A protein surface that mixes grease with charge is an awkward thing to bind. On the DUF3037 domain-containing protein from Duganella, the site in question has leucines along its helices, glutamates and arginines among them, and a stretch of strand to one side. A binder has to cover the nonpolar parts without leaving a charged group buried and unpaired.

The target sequence is: MANSIMTAACHYAIVRFTPFIETGEFANVGVVIFSPDARYFGFKLLSSDFTRVTDFFRTLDAKVVKSTMSSLRDELERLSNLMSQPGTPNRSGIWTELIKPRETMLRFSDSRLVLAQDCQSKLIELYDYYVDHEKARIR

The starting minibinder, 78 residues long, is: MDDRSDRLRDETRDAFRRMAKIFGLDPDDDGFDEIFEKFLDYVDRNHGSFSFSDDSGGSFFSFFFFDIIDFLAEYLNR

The predicted pose of the binder on its target:
């Protein structure tokens, strides 16, 4: 009973808004996380205040940013449903394919591994660190 | 100018081959190219004419990754 909460391996990647591939500049806009053993895929995205993106990329139309993020949210929700289904083949392959580097406006960091008691709580912590900078050091 | 479009087309074909393998198809089978052409027809029907020359990166990502999954899931059921 005391060991019903187990340490899980969580694979995660940072979602990056990269509107100008040639400059290498980006803003972190979310986190995706994956646990193959739990058949779990989760995500958290910037949702209501896009000023951190539009203040940095001042030539972008805010409506384009909002619609792009909304479309990604819908797609990641469908992926989450797929990853939870018992019949889904090779979830790790699907994860690797999702985060592959592409010449696209929305990109992912490399896959990273962290141990946590559960990946859902870790997702919130990672989002607060990488997107909201809540736990990032100020120097 | 068309170099980026050619790369994106090649990346889409490669992604389709990898995802098809994940879903149990053999990309080296003689009939595989026909399946990929059916996928391109699926994309055209659901999104109208598309161009790999578009510089809308987020659009290409959402357009093809999830379209590939949806297509393969449907194709293998019927």
């Amino acid at each position: 009973m005391a060991n019903s909460i187990m340490t899980a391996a969580c694979h995660y990647a940072i979602v990056r808004f990269t509107p100008f591939i040639e400059t290498g500049e980006f803003a972190n806009v979310g986190v995706v996380i994956f646990s193959p053993d739990a058949r779990y895929f989760g995500f958290k995205l910037l949702s209501s205040d896009f000023t951190r993106v539009t203040d940095f990329f001042r030539t972008l139309d805010a409506k384009v940013v909002k619609s792009t993020m909304s479309s990604l949210r819908d797609e990641l929700e469908r992926l989450s449903n797929l990853m939870s289904q018992p019949g889904t083949p090779n979830r790790s392959g699907i994860w690797t394919e999702l985060i592959k580097p592409r010449e696209t406006m929305l990109r992912f960091s490399d896959s990273r591994l962290v141990l946590a008691q559960d990946c859902q709580s870790k997702l919130i912590e990672l989002y607060d660190y990488y997107v909201d900078h809540e736990k990032a050091r100020i120097r | 100018m068309d170099d980026r479009s050619d790369r994106l087309r090649d990346e889409t074909r490669d992604a389709f081959r990898r995802m098809a393998k994940i879903f149990g198809l053999d990309p080296d089978d003689d009939g595989f190219d026909e399946i990929f052409e059916k996928f391109l027809d699926y994309v055209d029907r659901n999104h109208g004419s598309f161009s790999f020359s578009d510089d809308s990166g987020g659009s290409f990502f959402s357009f093809f990754f999830f379209d590939i999954i949806d297509f393969l899931a449907e194709y293998l059921n019927r």

Every structure and binding outcome here is computed, not measured. Each design adds mutations to the best design so far and is compared with it.

At the start, the binder's first helix lays Arg18, Met19, Ile22 and Phe23 along the target from Pro89 to Glu97. Its third helix sets Phe65, Phe66 and Ile69 against the target's leucines, and the preceding loop contributes Phe61 and Ser62.

Here is the call for Ile22→Gln + Phe66→Trp: predicted binding is down. Ile22 had rested on the target's Asn90 and Gly93, and Phe66 on its Glu75, Leu76 and Leu79. One mutation makes a nonpolar contact polar and the other enlarges a ring. Either could be the trouble, but the complex is too uncertain to show new contacts.

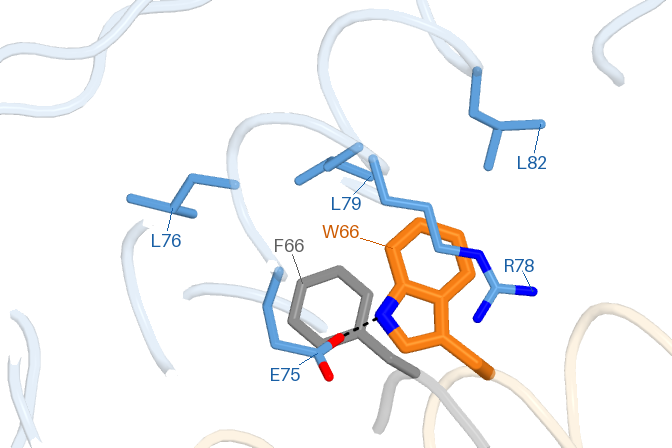
Phe66→Trp near Glu75, Leu76, Arg78, Leu79 and Leu82, with the old side chain gray, the new one orange and target residues blue. In every panel, a dashed line is a polar contact in that particular model; the description keeps to bonds found in a majority of the models.

Following Arg4→Gln + Ala15→Leu, the target is expected to be bound about as well as by the starting design. Both sit in the first helix, where position 4 makes no lasting contact either way. Leucine turns alanine's faint touch on the target's Glu97 into real packing, but the binder's Arg18 now lies near the target's like-charged Arg102. The starting design stays.

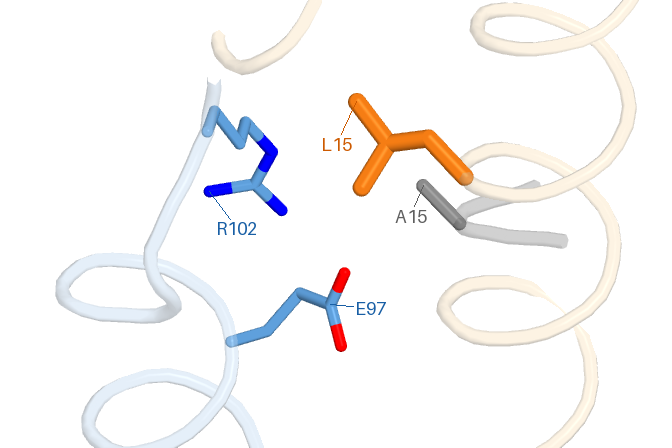
Ala15→Leu beside the target's Glu97 and Arg102.

The Arg7→Lys + Arg18→Phe variant shows poorer predicted binding, and it has no reliable pose. Arg7, in the first helix, had no stable partner, whereas Arg18 formed a salt bridge with the target's Glu97. Phenylalanine cannot pair with a carboxylate, which makes it the likelier culprit.

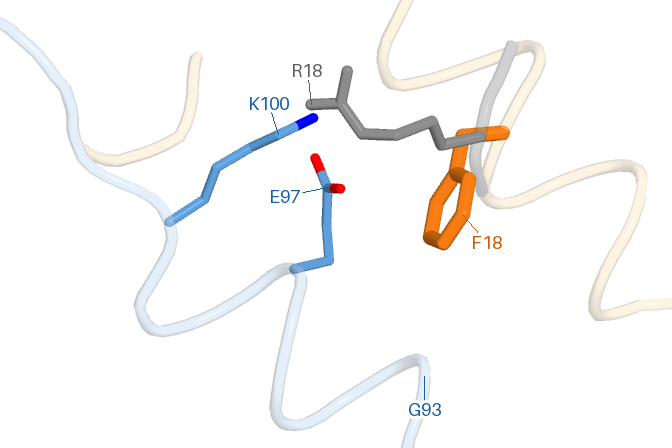
Arg18→Phe with the target's Gly93, Glu97 and Lys100.

All told, the Ile22→Tyr + Phe66→Ala variant is predicted to bind the target more weakly. Tyrosine brings a large polar ring to the spot facing the target's Asn90 and Gly93, while alanine removes the ring that covered its Leu76 and Leu79. With no trustworthy pose, crowding and lost packing cannot be told apart.

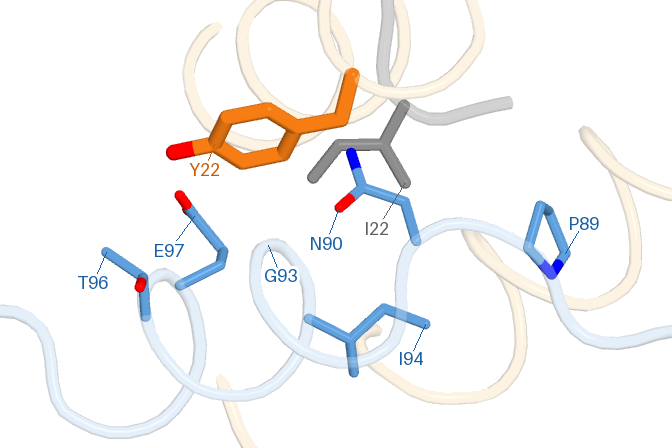
Ile22→Tyr near the target's Pro89, Asn90, Gly93, Ile94 and Glu97.

For Arg4→Ala + Arg7→Glu, the call is that modelled binding is flat. Neither first-helix position holds on to the target before or after, though the binder's Arg18 adds packing on the target's Glu97. Charge at this end of the helix seems to matter little here, and the starting design remains the reference.

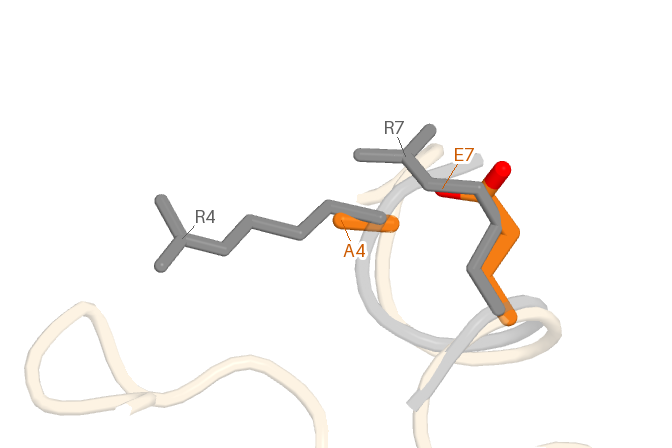
Arg4→Ala + Arg7→Glu, with the old binder laid onto the new pose and no target residue close enough to draw.

Following Gly58→Pro + Ala73→Leu, the target is predicted to be bound better than by the starting design. In the loop, glycine had grazed the target's Thr104 and Met105, and proline makes no steady contact. In the third helix, leucine just reaches the target's Leu82, which alanine did not. The binder's Ile22 also gains the target's Pro89, while its Phe61 leaves the target's Arg102.

These small changes hardly explain the gain, although proline may stiffen the loop in a useful shape. Both mutations are carried forward.

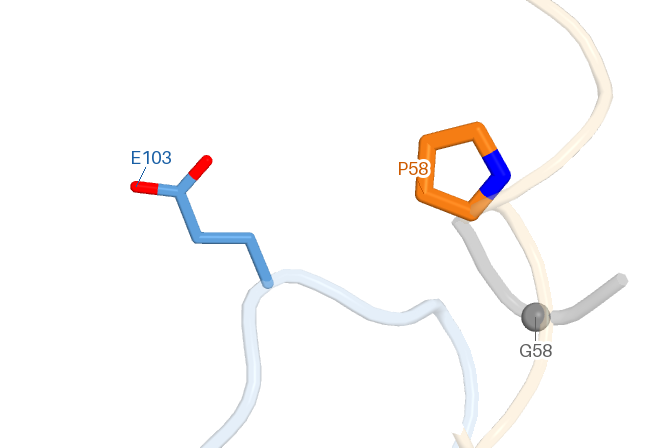
Gly58→Pro near the target's Glu103, with the old binder laid onto the new pose.

The Ile22→Phe + Ser59→Met variant shows essentially unchanged predicted binding. The ring at 22 keeps the target's Asn90 and Gly93 and trades Pro89 for Ile94, apparently an even exchange. In the loop, methionine loses serine's slight touch on the target's Met105. Neither mutation is kept.

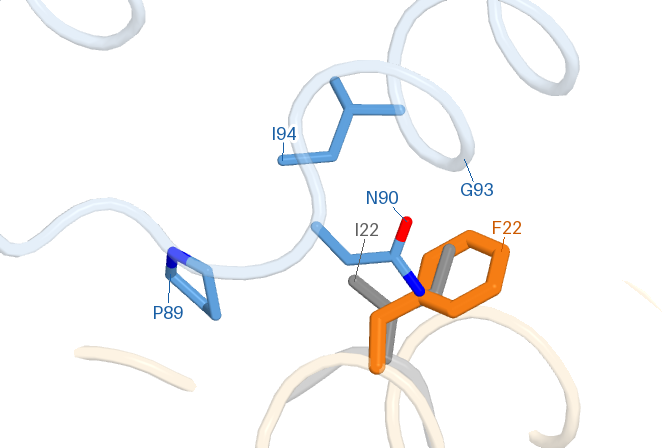
Ile22→Phe against the target's Pro89, Asn90, Gly93 and Ile94.

All told, the Phe61→Tyr + Phe66→Asn variant binds more weakly in the prediction. The loop ring at 61 moves from the target's Leu72 to its Leu98 and Arg102, hydrogen bonding to the Leu98 backbone. Asparagine bonds to the backbone of the target's Glu75 and meets Arg78, but gives up Leu79. The new hydrogen bonds may not repay the cost of taking polar groups out of water.

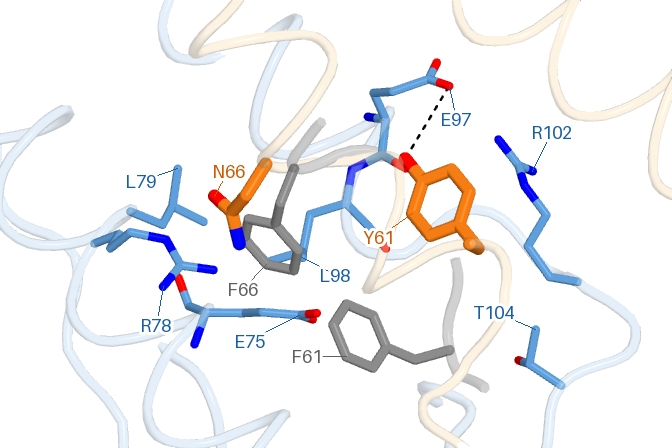
Phe66→Asn + Phe61→Tyr among the target's Glu75, Arg78, Leu79, Glu97, Leu98, Arg102 and Thr104.

The call for Phe65→Tyr + Leu73→Met, both in the third helix, is that computed binding is down. Tyrosine keeps the packing on the target's Glu97 and Leu98 and adds a hydrogen bond to the Ile94 backbone. Methionine brushes the target's Gln85 instead of Leu82. Elsewhere, the binder's Arg7 loses a salt bridge to the target's Glu103 that the best design so far makes. A hydroxyl may be unwelcome in this greasy spot, but its effect is not isolated.

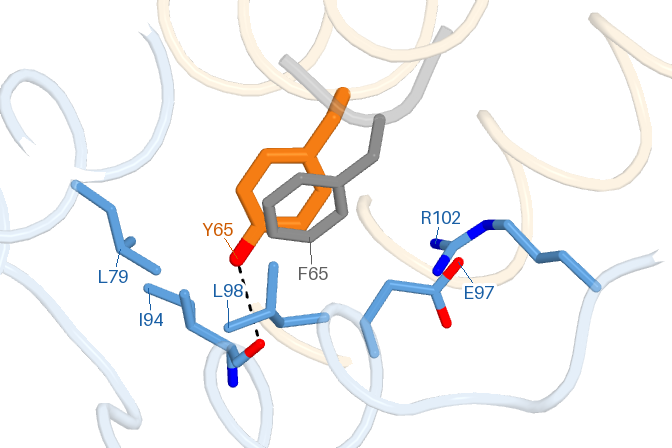
Phe65→Tyr with the target's Leu79, Ile94, Glu97, Leu98 and Arg102.

Following Ser59→Val + Phe66→Val, the target is expected to be bound better than by the best design so far. The pose shifts. Where serine only skimmed the target's Met105, Val59 packs on Thr68 and forms backbone-to-backbone hydrogen bonds with Met105 and Leu106. Val66 sits on the target's Glu75 and Arg78 rather than Glu75 and Leu79. The binder's Ile22 gains a backbone hydrogen bond to the target's Asn90, though the Arg7 salt bridge goes.

Valine favors an extended backbone, which plausibly helps the loop pair with the target's strand, and a compact nonpolar residue at 66 may allow the shift. Both valines are carried forward.

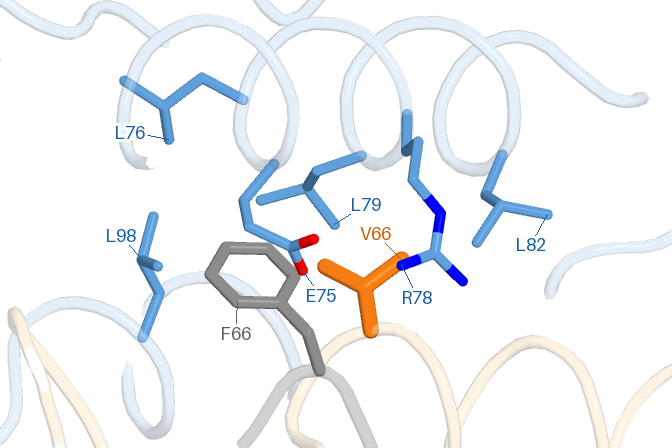
Phe66→Val facing the target's Glu75, Leu76, Arg78, Leu79, Leu82 and Leu98.

The Ile22→Val + Phe50→Val variant shows about the same modelled binding. Val22 retains the backbone bond to the target's Asn90 and the packing on Asn90 and Gly93, but falls short of Glu97. Loop position 50 stays clear of the target. The binder's Asp70 gains a salt bridge to the target's Arg78, perhaps offsetting packing lost by the binder's Leu73. The pair is not adopted.

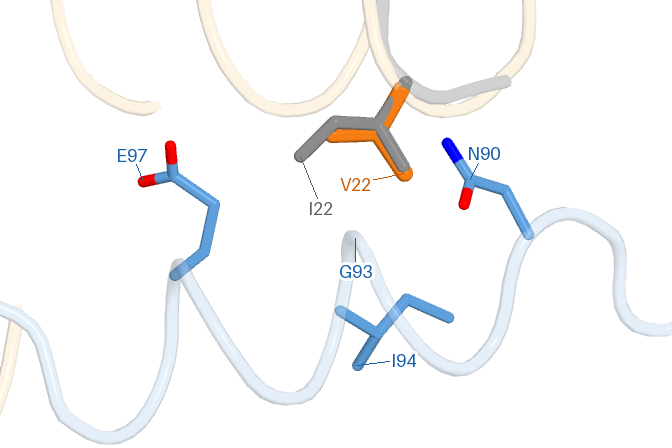
Ile22→Val near the target's Asn90, Gly93, Ile94 and Glu97.

All told, the Phe60→Gln + Val66→Ala variant is predicted to bind much more weakly. Phe60, in the loop, had covered the target's Leu72, Glu75 and Leu106, spanning helix and strand, and glutamine holds none of them. Alanine still meets the target's Arg78 but swaps packing on Glu75 for a backbone hydrogen bond. The binder's Ile22 also loses its bond to the target's Asn90. Removing the ring looks the larger loss, though both mutations strip away nonpolar surface.

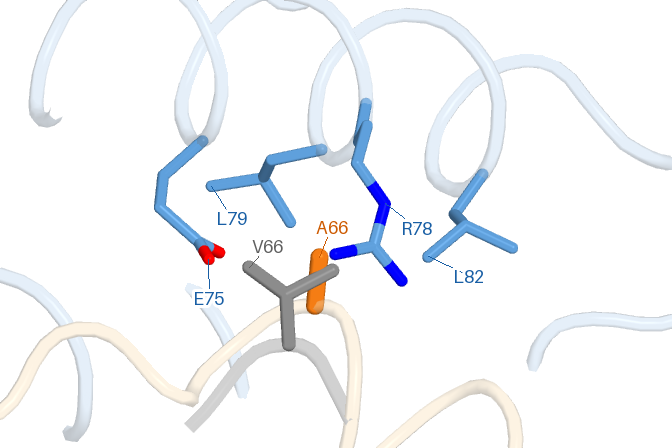
Val66→Ala with the target's Glu75, Arg78, Leu79 and Leu82.

Here is the call for Ser62→Asp + Leu76→Met: predicted binding is up. The loop serine had scarcely reached the target's Arg102, and aspartate forms a salt bridge with it, despite lying near the like-charged Glu97. The binder's position 76, in the third helix, makes no steady contact with either side chain. Its Val66 and Asp70 add packing on the target's Leu79 and Leu82, respectively. The charge pair is the natural explanation, and both mutations are carried forward.

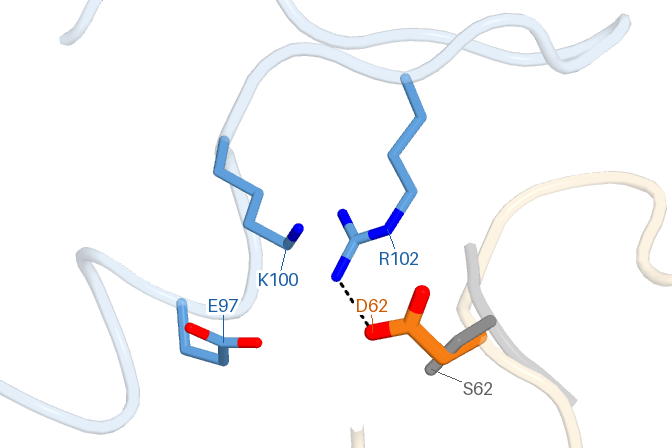
Ser62→Asp near the target's Glu97, Lys100 and Arg102.

Following Ala15→Met + Asp62→Thr, the target is predicted to be bound worse than by the best design so far. Methionine lightly touches the target's Glu97 and Arg102, where alanine had no steady contact. Neutral threonine gives up the Arg102 salt bridge and packs on the target's Leu72 and Glu75. The binder's Val59 also loses its backbone bonds to the target, suggesting that the loop has slipped.

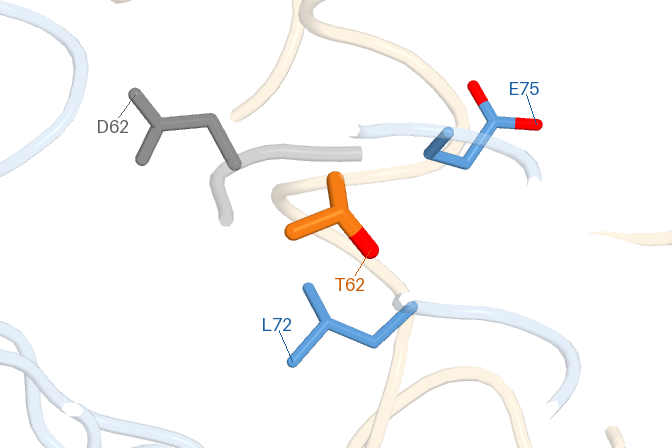
Asp62→Thr beside the target's Leu72 and Glu75, with the old binder laid onto the new pose.

The Ala15→Met + Asp67→Ile variant shows far poorer computed binding. Met15 again grazes the target's Glu97 and Arg102. Asp67, in the third helix, had a salt bridge to the target's Arg78, and isoleucine finds no partner. Val59's backbone bonds disappear again. The lost charge pair probably hurts, but methionine may also disturb the loop.

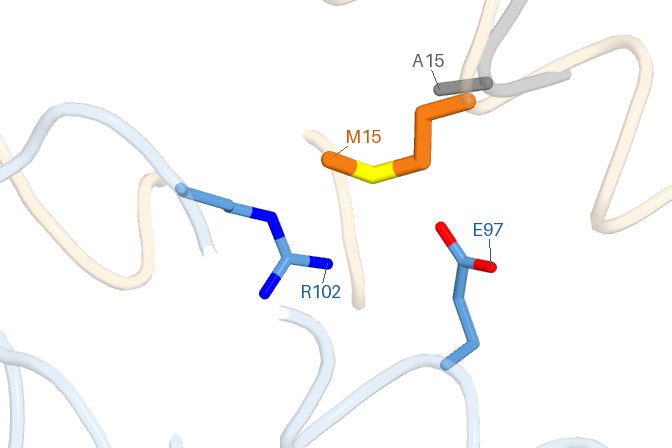
Ala15→Met beside the target's Glu97 and Arg102.

All told, the Ala15→Met + Phe65→Leu variant is expected to bind much more weakly. The pose shifts, and Met15 packs on the target's Glu97 while the binder's Arg18 and Ile22 lose their packing there. Leucine keeps the target's Glu97 and Leu98 but misses Leu79, which the ring had reached. It may be too small, though Met15 is never tested alone and could share the blame.

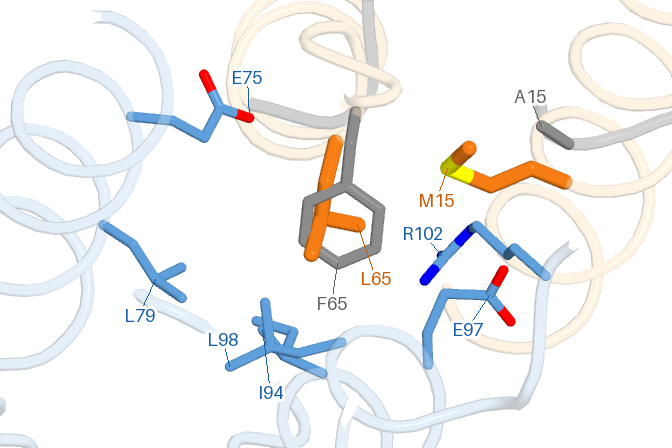
Phe65→Leu + Ala15→Met among the target's Glu75, Leu79, Ile94, Glu97, Leu98 and Arg102.

The best design overall carries Gly58→Pro + Ser59→Val + Ser62→Asp + Phe66→Val + Ala73→Leu + Leu76→Met. It is predicted to bind far better than the start, with a confidently modelled interface.

Its sequence is: MDDRSDRLRDETRDAFRRMAKIFGLDPDDDGFDEIFEKFLDYVDRNHGSFSFSDDSGPVFFDFFFVDIIDFLLEYMNR

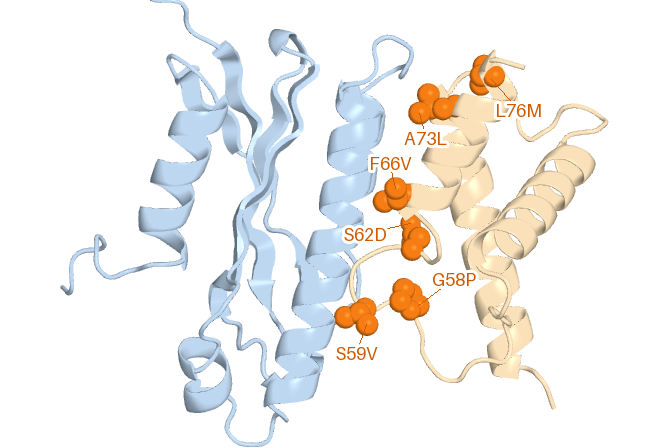
The whole final complex, with the target pale blue, the binder pale orange and side chains that differ from the start as orange spheres.

Since the mutations came in pairs, lessons about single positions are inferences. The predictions favor a nonpolar core, with the binder's Phe60 on the target's Leu72 and Leu106, Phe61 on Leu98, and Phe65 between Leu79 and Leu98. They favor valine at 59, where the loop pairs with the target's Met105 and Leu106, and a compact but still substantial nonpolar side chain at 66. The binder's Ile69 and Leu73 cover the target's Leu82, and position 22 accepts isoleucine, valine or phenylalanine against the target's Asn90 and Gly93.

Around that core, the predictions favor matched charges: the binder's Arg18 with the target's Glu97, Asp62 with Arg102, and Asp67 with Arg78. They disfavor designs that break those pairs, put polar groups at 22, 60, 61, 65 or 66, shrink 65 to leucine, take 66 to alanine or tryptophan, or place methionine at 15.